# Edits to a nanobody directed at FRMD4A

The target is human FERM domain-containing protein 4A (FRMD4A).

Target sequence: RRCQVHLLDDRKLELLVQPKLLAKELLDLVASHFNLKEKEYFGIAFTDETGHLNWLQLDRRVLEHDFPKKSGPVVLYFCVRFYIESISYLKDNATIELFFLNAKSCIYKELIDVDSEVVFELASYILQEAKGDFSSNEVVRSDLKKLPALPTQALKEHPSLAYCEDRVIEHYKKLNGQTRGQAIVNYMSIVESLPTYGVHYYAVKDKQGIPWWLGLSYKGIFQYDYHDKVKPRKIFQWRQLENLYFREKKFSVEVHDPRRASVTRRTFGHSGIAVHTWYACPALIKSIWAMAISQHQFYLDRK

Starting nanobody, numbered sequentially rather than by an antibody scheme: DVQLVESGGGLVQPGGSLRLSCAASGFTFSSYAVGWFRQAPGKEREFIGAISGSGGSTYYAVSEKGRFTISRDNSKNTLYLQMNSLRPEDTAVYYCAKSEYDITYKVGGKTYYMDVWGQGTLVTVSS

Modelled complex:
Amino acid sequence: RRCQVHLLDDRKLELLVQPKLLAKELLDLVASHFNLKEKEYFGIAFTDETGHLNWLQLDRRVLEHDFPKKSGPVVLYFCVRFYIESISYLKDNATIELFFLNAKSCIYKELIDVDSEVVFELASYILQEAKGDFSSNEVVRSDLKKLPALPTQALKEHPSLAYCEDRVIEHYKKLNGQTRGQAIVNYMSIVESLPTYGVHYYAVKDKQGIPWWLGLSYKGIFQYDYHDKVKPRKIFQWRQLENLYFREKKFSVEVHDPRRASVTRRTFGHSGIAVHTWYACPALIKSIWAMAISQHQFYLDRK
Amino acid sequence: DVQLVESGGGLVQPGGSLRLSCAASGFTFSSYAVGWFRQAPGKEREFIGAISGSGGSTYYAVSEKGRFTISRDNSKNTLYLQMNSLRPEDTAVYYCAKSEYDITYKVGGKTYYMDVWGQGTLVTVSS
């Protein structure tokens, strides 16, 4: 079967995938393209028939996944799956560069909530990384047309493109003499401080039908008001979780709550166990559960 | 209606073995996790273990120390508990129970959320 793997640098890897190929073997092939050793942070994703993002299970064959029934090649994405608090924990430059490419993509696609002035500062680091020191306003304006540095929403919030370009130039002029590596580190330091960075968001509802965002990240599971992806209402740290389960349209977590000293006929073991439940279509519930399990295993296994 | 009926209880000598059965009806048995619990006189109901709908995953309470084996036969809609090396402390009413969920993922201590219970079967371990 023909497959397209979209890479983090906007390139595509075209493959004829044999029926026996394991997802792990596909990940290894893509990783070798980048000379990537720290593969544990990455995965291969696809959009299912319902429009939700899913991840290839490394121990399964690629073609055994439920891809959309469309003509043409299977579309796959090489992505960061497991975020970390800081790129300073990464051992290899190849890994750091892929995290940088991923962060640029997330900012450009408006997946991260970012103030416009921060976008302009981030764009200055993109220029420094790609082009080196500031030379002239005309060169910067030309380079900004070629680079995915300014997301559309940031441009719309201001009276002109020229205003936005001038703000970028002001930040860029301050960077004279920074190396490519320093620009990457400074870029990532800003992005890593953003509240929406590194969070996998899912649209869910409670038992009363009220919509929420459920966010999964290295810190745990977050519940947000539907209109505020930045400030969580509830935070469930991975170490606080006693159990995760799902059925059809519901996903539930059990957390230790020391203020709650009850044992019901249907729950056993721990004084102070609280249950939180969210609802969505069955396909999304399975995706949430699979992501939660993988995040929990990954982050509690790390030190 | 959803129903769970335990059988196989009785009197057994210390060191003996006993196999309990739980017949399920009124629901798609293979779609739900099921488990065993027990309650000794004057004590709280105690979790013994559980098995996933497919039978591929099992979980046992630490207290039983590997003397008990849970299995299911989805073609017969039956849950089993094989108990070996029985002790007087195992004397209790044994209950099977159905989870509302297809699968759970344990974090720390395992807790199963059960929505339907059987009536129980008495196991007495005595000389």
């Amino acid at each position: 079967r023909r497959c397209q793997v979209h890479l983090l640098d906007d390139r595509k890897l075209e493959l004829l995938v044999q029926p026996k190929l394991l997802a792990k073997e596909l990940l290894d092939l893509v990783a070798s393209h980048f000379n990537l050793k720290e593969k544990e942070y990455f995965g291969i994703a696809f959009t299912d028939e319902t429009g939700h993002l899913n991840w290839l299970q490394l121990d399964r064959r690629v073609l055994e996944h439920d891809f959309p029934k469309k003509s043409g090649p299977v579309v796959l994405y090489f992505c960061v799956r497991f975020y970390i608090e800081s790129i300073s924990y990464l051992k290899d430059n190849a890994t750091i560069e892929l995290f940088f490419l991923n962060a640029k993509s997330c900012i450009y696609k408006e997946l991260i909530d970012v103030d416009s002035e921060v976008v302009f500062e981030l764009a200055s680091y993109i220029l420094q990384e790609a082009k080196g020191d500031f030379s002239s306003n005309e060169v910067v304006r030309s380079d900004l047309k070629k680079l995915p540095a300014l997301p559309t929403q940031a441009l719309k919030e201001h009276p002109s493109l020229a205003y936005c370009e001038d703000r970028v130039i002001e930040h860029y002029k301050k960077l004279n003499g920074q190396t490519r590596g320093q620009a990457i580190v400074n870029y990532m330091s800003i992005v890593e401080s953003l509240p929406t960075y590194g969070v996998h968001y899912y649209a869910v509802k409670d038992k009363q039908g009220i919509p929420w965002w459920l966010g999964l990240s290295y810190k745990g599971i977050f519940q947000y008001d539907y209109h505020d992806k930045v400030k969580p209402r509830k935070i469930f740290q991975w170490r606080q979780l006693e159990n995760l389960y799902f059925r059809e349209k519901k996903f539930s977590v059990e957390v230790h709550d020391p203020r709650r000293a009850s044992v019901t006929r249907r729950t056993f073991g721990h004084s102070g166990i609280a249950v939180h439940t969210w609802y969505a279509c069955p396909a999304l519930i399975k995706s949430i559960w699979a992501m939660a399990i993988s995040q929990h295993q990954f982050y509690l296994d790390r030190k | 209606d959803v129903q769970l009926v335990e059988s196989g209880g009785g009197l057994v000598q210390p060191g003996g073995s006993l196999r309990l059965s739980c017949a399920a009806s009124g629901f798609t048995f293979s779609s739900y996790a099921v488990g065993w619990f027990r309650q000794a006189p004057g004590k709280e109901r105690e979790f013994i273990g559980a098995i996933s709908g497919s039978g591929g995953s099992t979980y046992y309470a630490v207290s039983e120390k590997g003397r008990f084996t849970i299995s299911r036969d989805n073609s017969k809609n039956t849950l089993y508990l094989q108990m070996n090396s029985l002790r007087p402390e195992d004397t209790a009413v044994y209950y099977c129970a159905k989870s509302e969920y297809d699968i759970t993922y344990k974090v720390g201590g395992k807790t199963y959320y059960m929505d339907v219970w059987g009536q129980g079967t008495l196991v007495t371990v005595s000389s």

All structures and binding outcomes here come from computation, and none has been measured.

## 1. Lys98Arg, Thr104Ile, Val107Ile and Lys110Arg

With Lys98Arg, Thr104Ile, Val107Ile and Lys110Arg in its third binding loop, CDR3, this mutant ranks as poorly as its parent, the starting nanobody. The arginines conserve positive charge and the isoleucines add hydrophobic surface. Neither design can be placed reliably on the target, so contacts cannot be compared, and the edits are dropped.

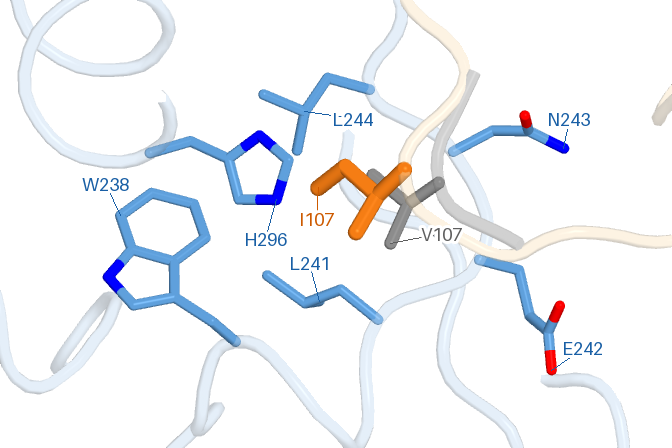
Val107Ile is shown with the old side chain gray, the new one orange and target residues, including Trp238, Leu241 and Leu244, blue. Each close-up shows one of several predicted models, with close polar atoms joined by dashes; a bond that most other predictions lack is treated as absent in the text.

## 2. Phe27Arg, Thr104Ile, Val107Ile and Lys110Arg

Combining Phe27Arg in CDR1 with Thr104Ile, Val107Ile and Lys110Arg leaves the ranking unchanged. Exchanging an aromatic ring for a charged group alongside these CDR3 edits still yields no dependable binding geometry. The parent stays.

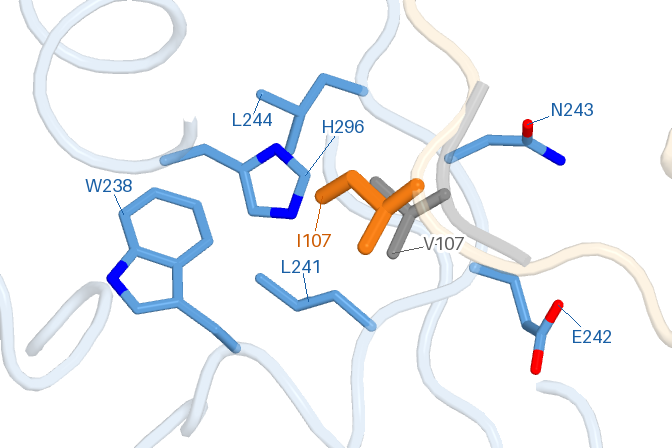
Val107Ile is drawn with target residues including Leu241, Glu242 and His296.

## 3. Val107Ile

Alone, Val107Ile ranks level with the parent. It adds one carbon to a branched hydrophobic side chain, and the nanobody's position on the target remains uncertain. The edit is not kept.

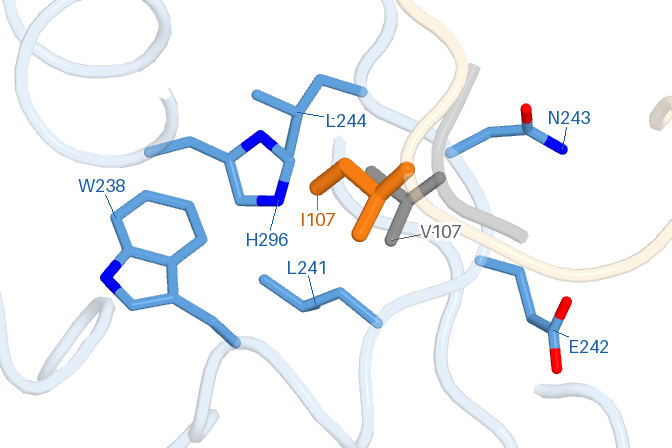
Val107Ile appears with target Trp238, Leu241 through Leu244, and His296.

## 4. Ile103Tyr, Val107Ile and Tyr112Leu

The CDR3 mutant carrying Ile103Tyr, Val107Ile and Tyr112Leu ranks higher. An aromatic ring arrives at position 103 and another leaves position 112, but the complex is still too uncertain for contacts to explain the gain. Since Val107Ile alone makes no difference, at least one of the other edits appears necessary. This mutant becomes the parent.

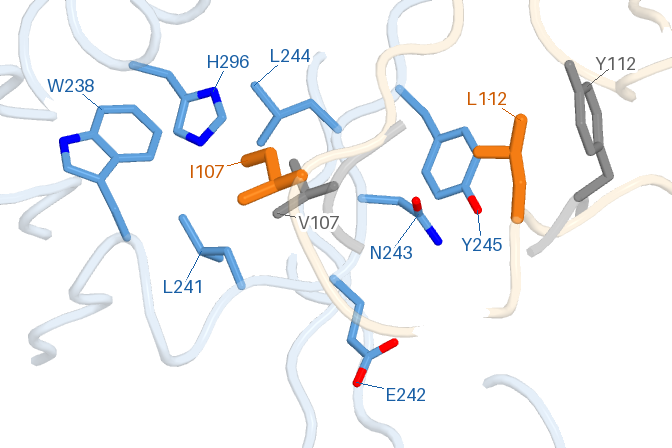
Val107Ile and Tyr112Leu are shown with target residues including Trp238, Asn243 and Tyr245.

## 5. Lys106Leu and Gly109Ser

Computed binding goes down with Lys106Leu and Gly109Ser. The pair removes a positive charge and a flexible glycine from CDR3. Either change could disfavor a useful loop shape, but there is no reliable interface against which to check this. Both are discarded.

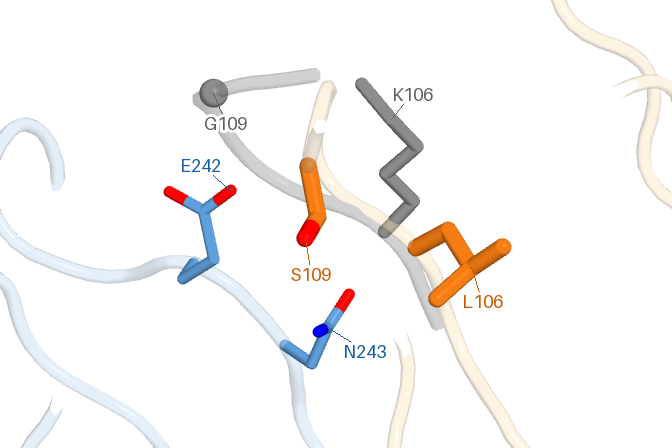
Lys106Leu and Gly109Ser are drawn with target Glu242 and Asn243.

## 6. Tyr113Trp

Tyr113Trp probably lowers predicted affinity. Tryptophan keeps this CDR3 position aromatic but is bulkier and lacks the hydroxyl. Both designs dock ambiguously, leaving the cause open, and the parent keeps Tyr113.

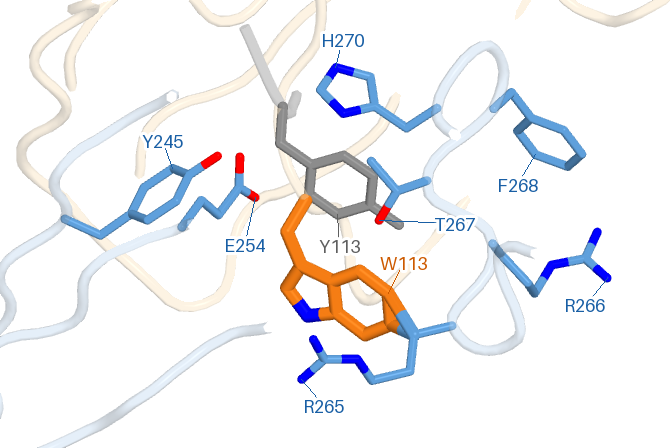
Tyr113Trp appears with target residues including Tyr245, Phe268 and His270.

## 7. Thr104Ile

The Thr104Ile mutant is predicted to bind far more tightly. Unlike its parent, it settles into a defined position, with binder Ile104 against Tyr245 on a target strand. Isoleucine keeps threonine's branched shape but has no hydroxyl, which plausibly suits packing against an aromatic ring.

The same edit brings no gain in mutants 1 and 2, so its benefit appears to depend on the surrounding sequence. It is carried forward in the new parent.

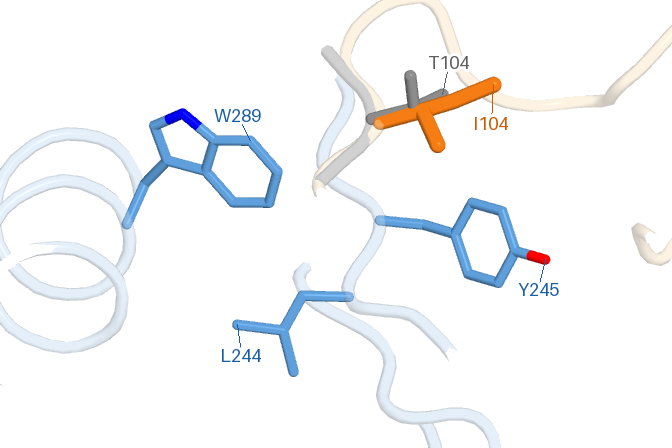
Thr104Ile is shown with target Leu244, Tyr245 and Trp289.

## 8. Glu100Gln and Tyr101Phe

With Glu100Gln and Tyr101Phe in CDR3, predicted affinity falls sharply. In the parent, Glu100 forms a salt bridge with target Lys250. Binder Tyr101 lies against target Tyr245, Phe246, Arg247, Lys250 and Ser252, and hydrogen-bonds to that serine.

The mutant no longer has a trustworthy placement. Its side chains are similar in size but lack the charge and the hydroxyl, suggesting that one or both polar interactions help hold the loop on the target. Neither edit is kept.

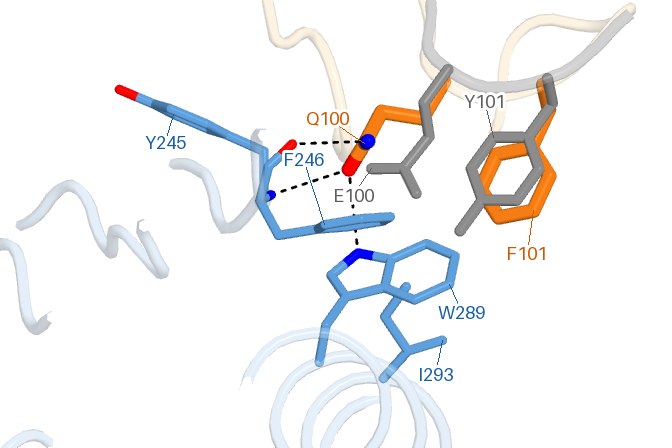
Glu100Gln and Tyr101Phe are shown, the old binder overlaid on the new pose, with target Tyr245, Phe246, Trp289 and Ile293.

## 9. Tyr103Ile, Ile104Leu and Leu112Tyr

A mutant with Tyr103Ile, Ile104Leu and Leu112Tyr probably ranks lower. Binder Ile103 retains the tyrosine's main-chain hydrogen bond with target Phe246 and its packing against Phe246 and Trp289. Binder Leu104 still meets target Tyr245.

The visible difference is at position 112, where leucine rests against target Asn243 and Tyr245 but tyrosine only grazes them and Glu254. Looser packing may contribute, although the edits cannot be separated. The parent is retained.

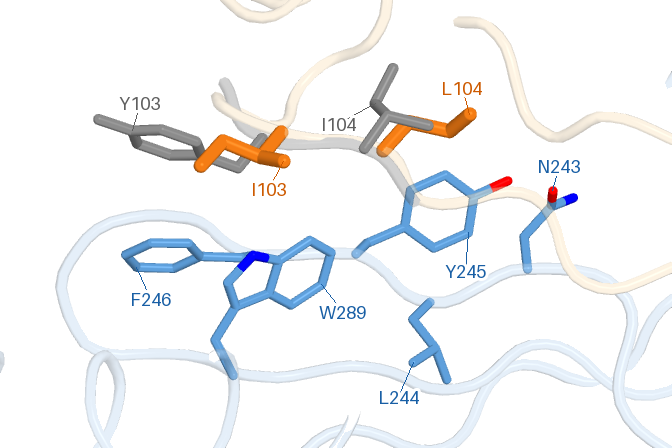
Tyr103Ile and Ile104Leu are drawn with target Asn243 through Phe246, and Trp289.

## 10. Ala33Ile and Lys110Arg

Ala33Ile in CDR1 and Lys110Arg in CDR3 together raise predicted affinity. Position 33 has no persistent target contact before or after. Binder Lys110 only brushes target Glu242, whereas Arg110 makes a backbone hydrogen bond to it.

Elsewhere, binder Asp102 gains packing against target Arg247, and binder Ile104 against target Asn243. Binder Lys106 loses its hydrogen bond to target Asn243, and binder Leu112 its packing against target Tyr245. The loop seems to seat itself differently, which either edit could cause. Both pass into the new parent.

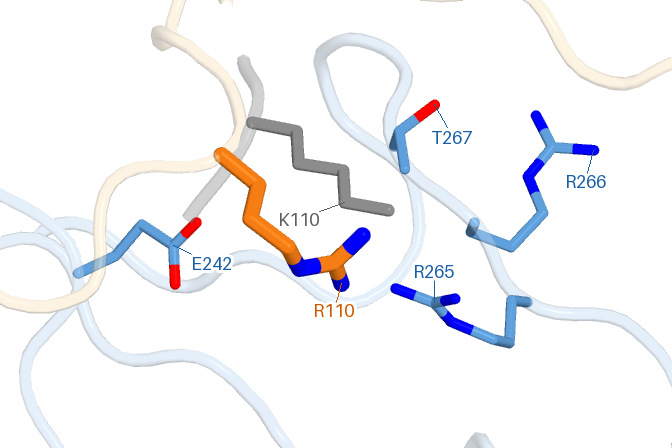
Lys110Arg appears with target Glu242, Arg265, Arg266 and Thr267.

## 11. Tyr113Met

The Tyr113Met mutant is predicted to bind more weakly. Methionine preserves the backbone hydrogen bond to target Tyr245 and the packing against Tyr245 and Val275, but loses contact with target His270. Added packing between binder Tyr101 and target Arg247 does not compensate.

Because tryptophan is also probably unfavorable, the position may suit tyrosine's particular shape or hydroxyl more than hydrophobic bulk in general. Tyr113 stays.

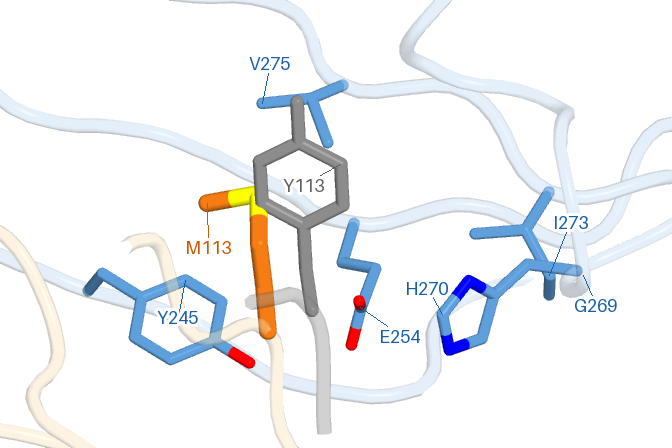
Tyr113Met is shown with target residues including Tyr245, His270 and Val275.

## 12. Ser31Asp, Lys98Arg and Tyr103Ile

Ser31Asp, Lys98Arg and Tyr103Ile send computed binding steeply down. In CDR1, Asp31 keeps serine's backbone hydrogen bond to target Arg247 and adds packing and a salt bridge. That arginine, however, loses its salt bridge with binder Asp102 and its packing with binder Tyr32. Neither residue at position 98 engages the target steadily, and Ile103 keeps the tyrosine's contacts.

The binder framework also gains contacts: Gln39 packs against target Phe268, Arg45 hydrogen-bonds to that residue's backbone, and Glu44 pairs with target Arg265. New contacts therefore need not improve a design. Competition between the aspartates for target Arg247 is one possible cause, but no edit is isolated, and all are dropped.

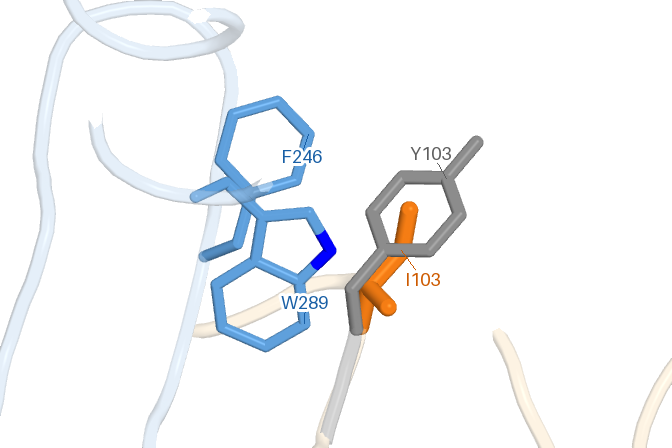
Tyr103Ile is drawn with target Phe246 and Trp289.

## 13. Gly109His

Gly109His ranks lower than the parent. Binder Gly109 bonds main chain to main chain with target Glu242, while histidine keeps a backbone hydrogen bond to that residue without the same pairing. Binder Lys106 regains its hydrogen bond to target Asn243, and binder Arg110 gains packing against target Glu242.

Glycine may permit a backbone shape that larger residues strain, a reading compatible with the lower rank of mutant 5, which has serine here. The glycine is retained.

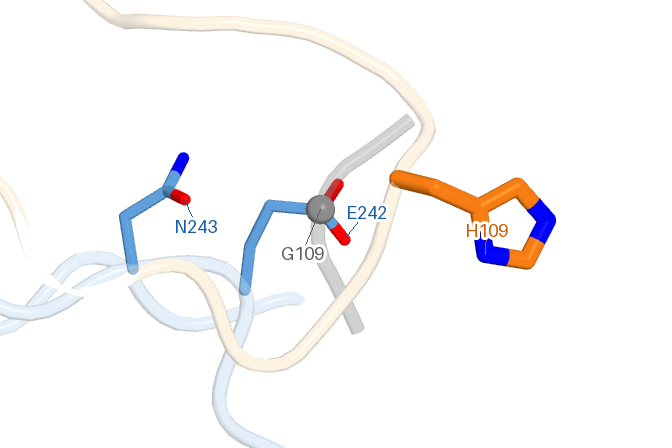
Gly109His appears with target Glu242 and Asn243.

## 14. Tyr103Ile and Thr111Phe

When Tyr103Ile accompanies Thr111Phe, predicted affinity falls by a wide margin. Position 103 keeps its contacts with target Phe246 and Trp289. Binder Phe111 preserves threonine's backbone hydrogen bond to target Asn243 and adds packing against target Glu242 and Ile273, while binder Leu112 again meets target Tyr245.

These contacts do not explain the loss. Isoleucine may cover the target's aromatic surface less well than tyrosine, or phenylalanine may sit poorly beside a carboxylate. The parent is unchanged.

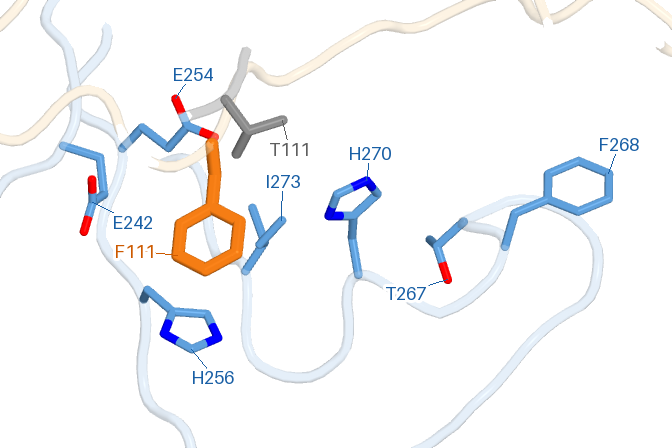
Thr111Phe is shown with target residues including Glu242, His270 and Ile273.

## Final design

Mutant 10 is the best overall and ranks far higher than the start. It carries Ala33Ile, Ile103Tyr, Thr104Ile, Val107Ile, Lys110Arg and Tyr112Leu, and its interface is predicted with moderate confidence.

Final sequence: DVQLVESGGGLVQPGGSLRLSCAASGFTFSSYIVGWFRQAPGKEREFIGAISGSGGSTYYAVSEKGRFTISRDNSKNTLYLQMNSLRPEDTAVYYCAKSEYDYIYKIGGRTLYMDVWGQGTLVTVSS

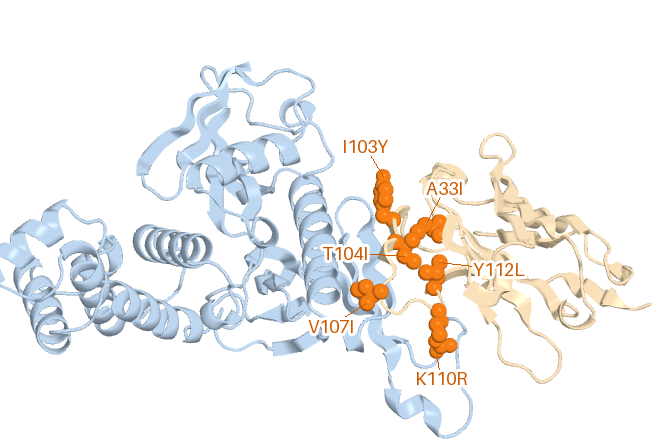
The whole final complex is shown with the target pale blue, the binder pale orange and side chains that differ from the start as orange spheres.

## What the target wants from a binder

The predictions favor a CDR3 whose backbone hydrogen-bonds along target Leu241 to Phe246, reinforced by hydrophobic side chains. Binder Ile104, against target Tyr245, has the clearest support from a single edit. Binder Tyr103 meets target Phe246 and Trp289. Binder Tyr105 lies against target Leu244 and the helical Trp289, Ile293 and His296, hydrogen-bonding to His296 and Gln297. Binder Ile107 contacts target Trp238, Leu241, Leu244 and His296, while the binder's framework Arg45 and Trp117 meet target Phe268.

The favored design also offers acidic Glu100 and Asp102 to target Lys250 and Arg247, respectively, and Tyr101 to target Ser252. It keeps glycine at 109 and tyrosine at 113.

The predictions argue against removing the charge at binder position 100 together with the hydroxyl at 101, and against histidine at 109 and methionine, or probably tryptophan, at 113. Tyr103Ile, Ser31Asp and Thr111Phe also warrant caution, although each is tested only in combination.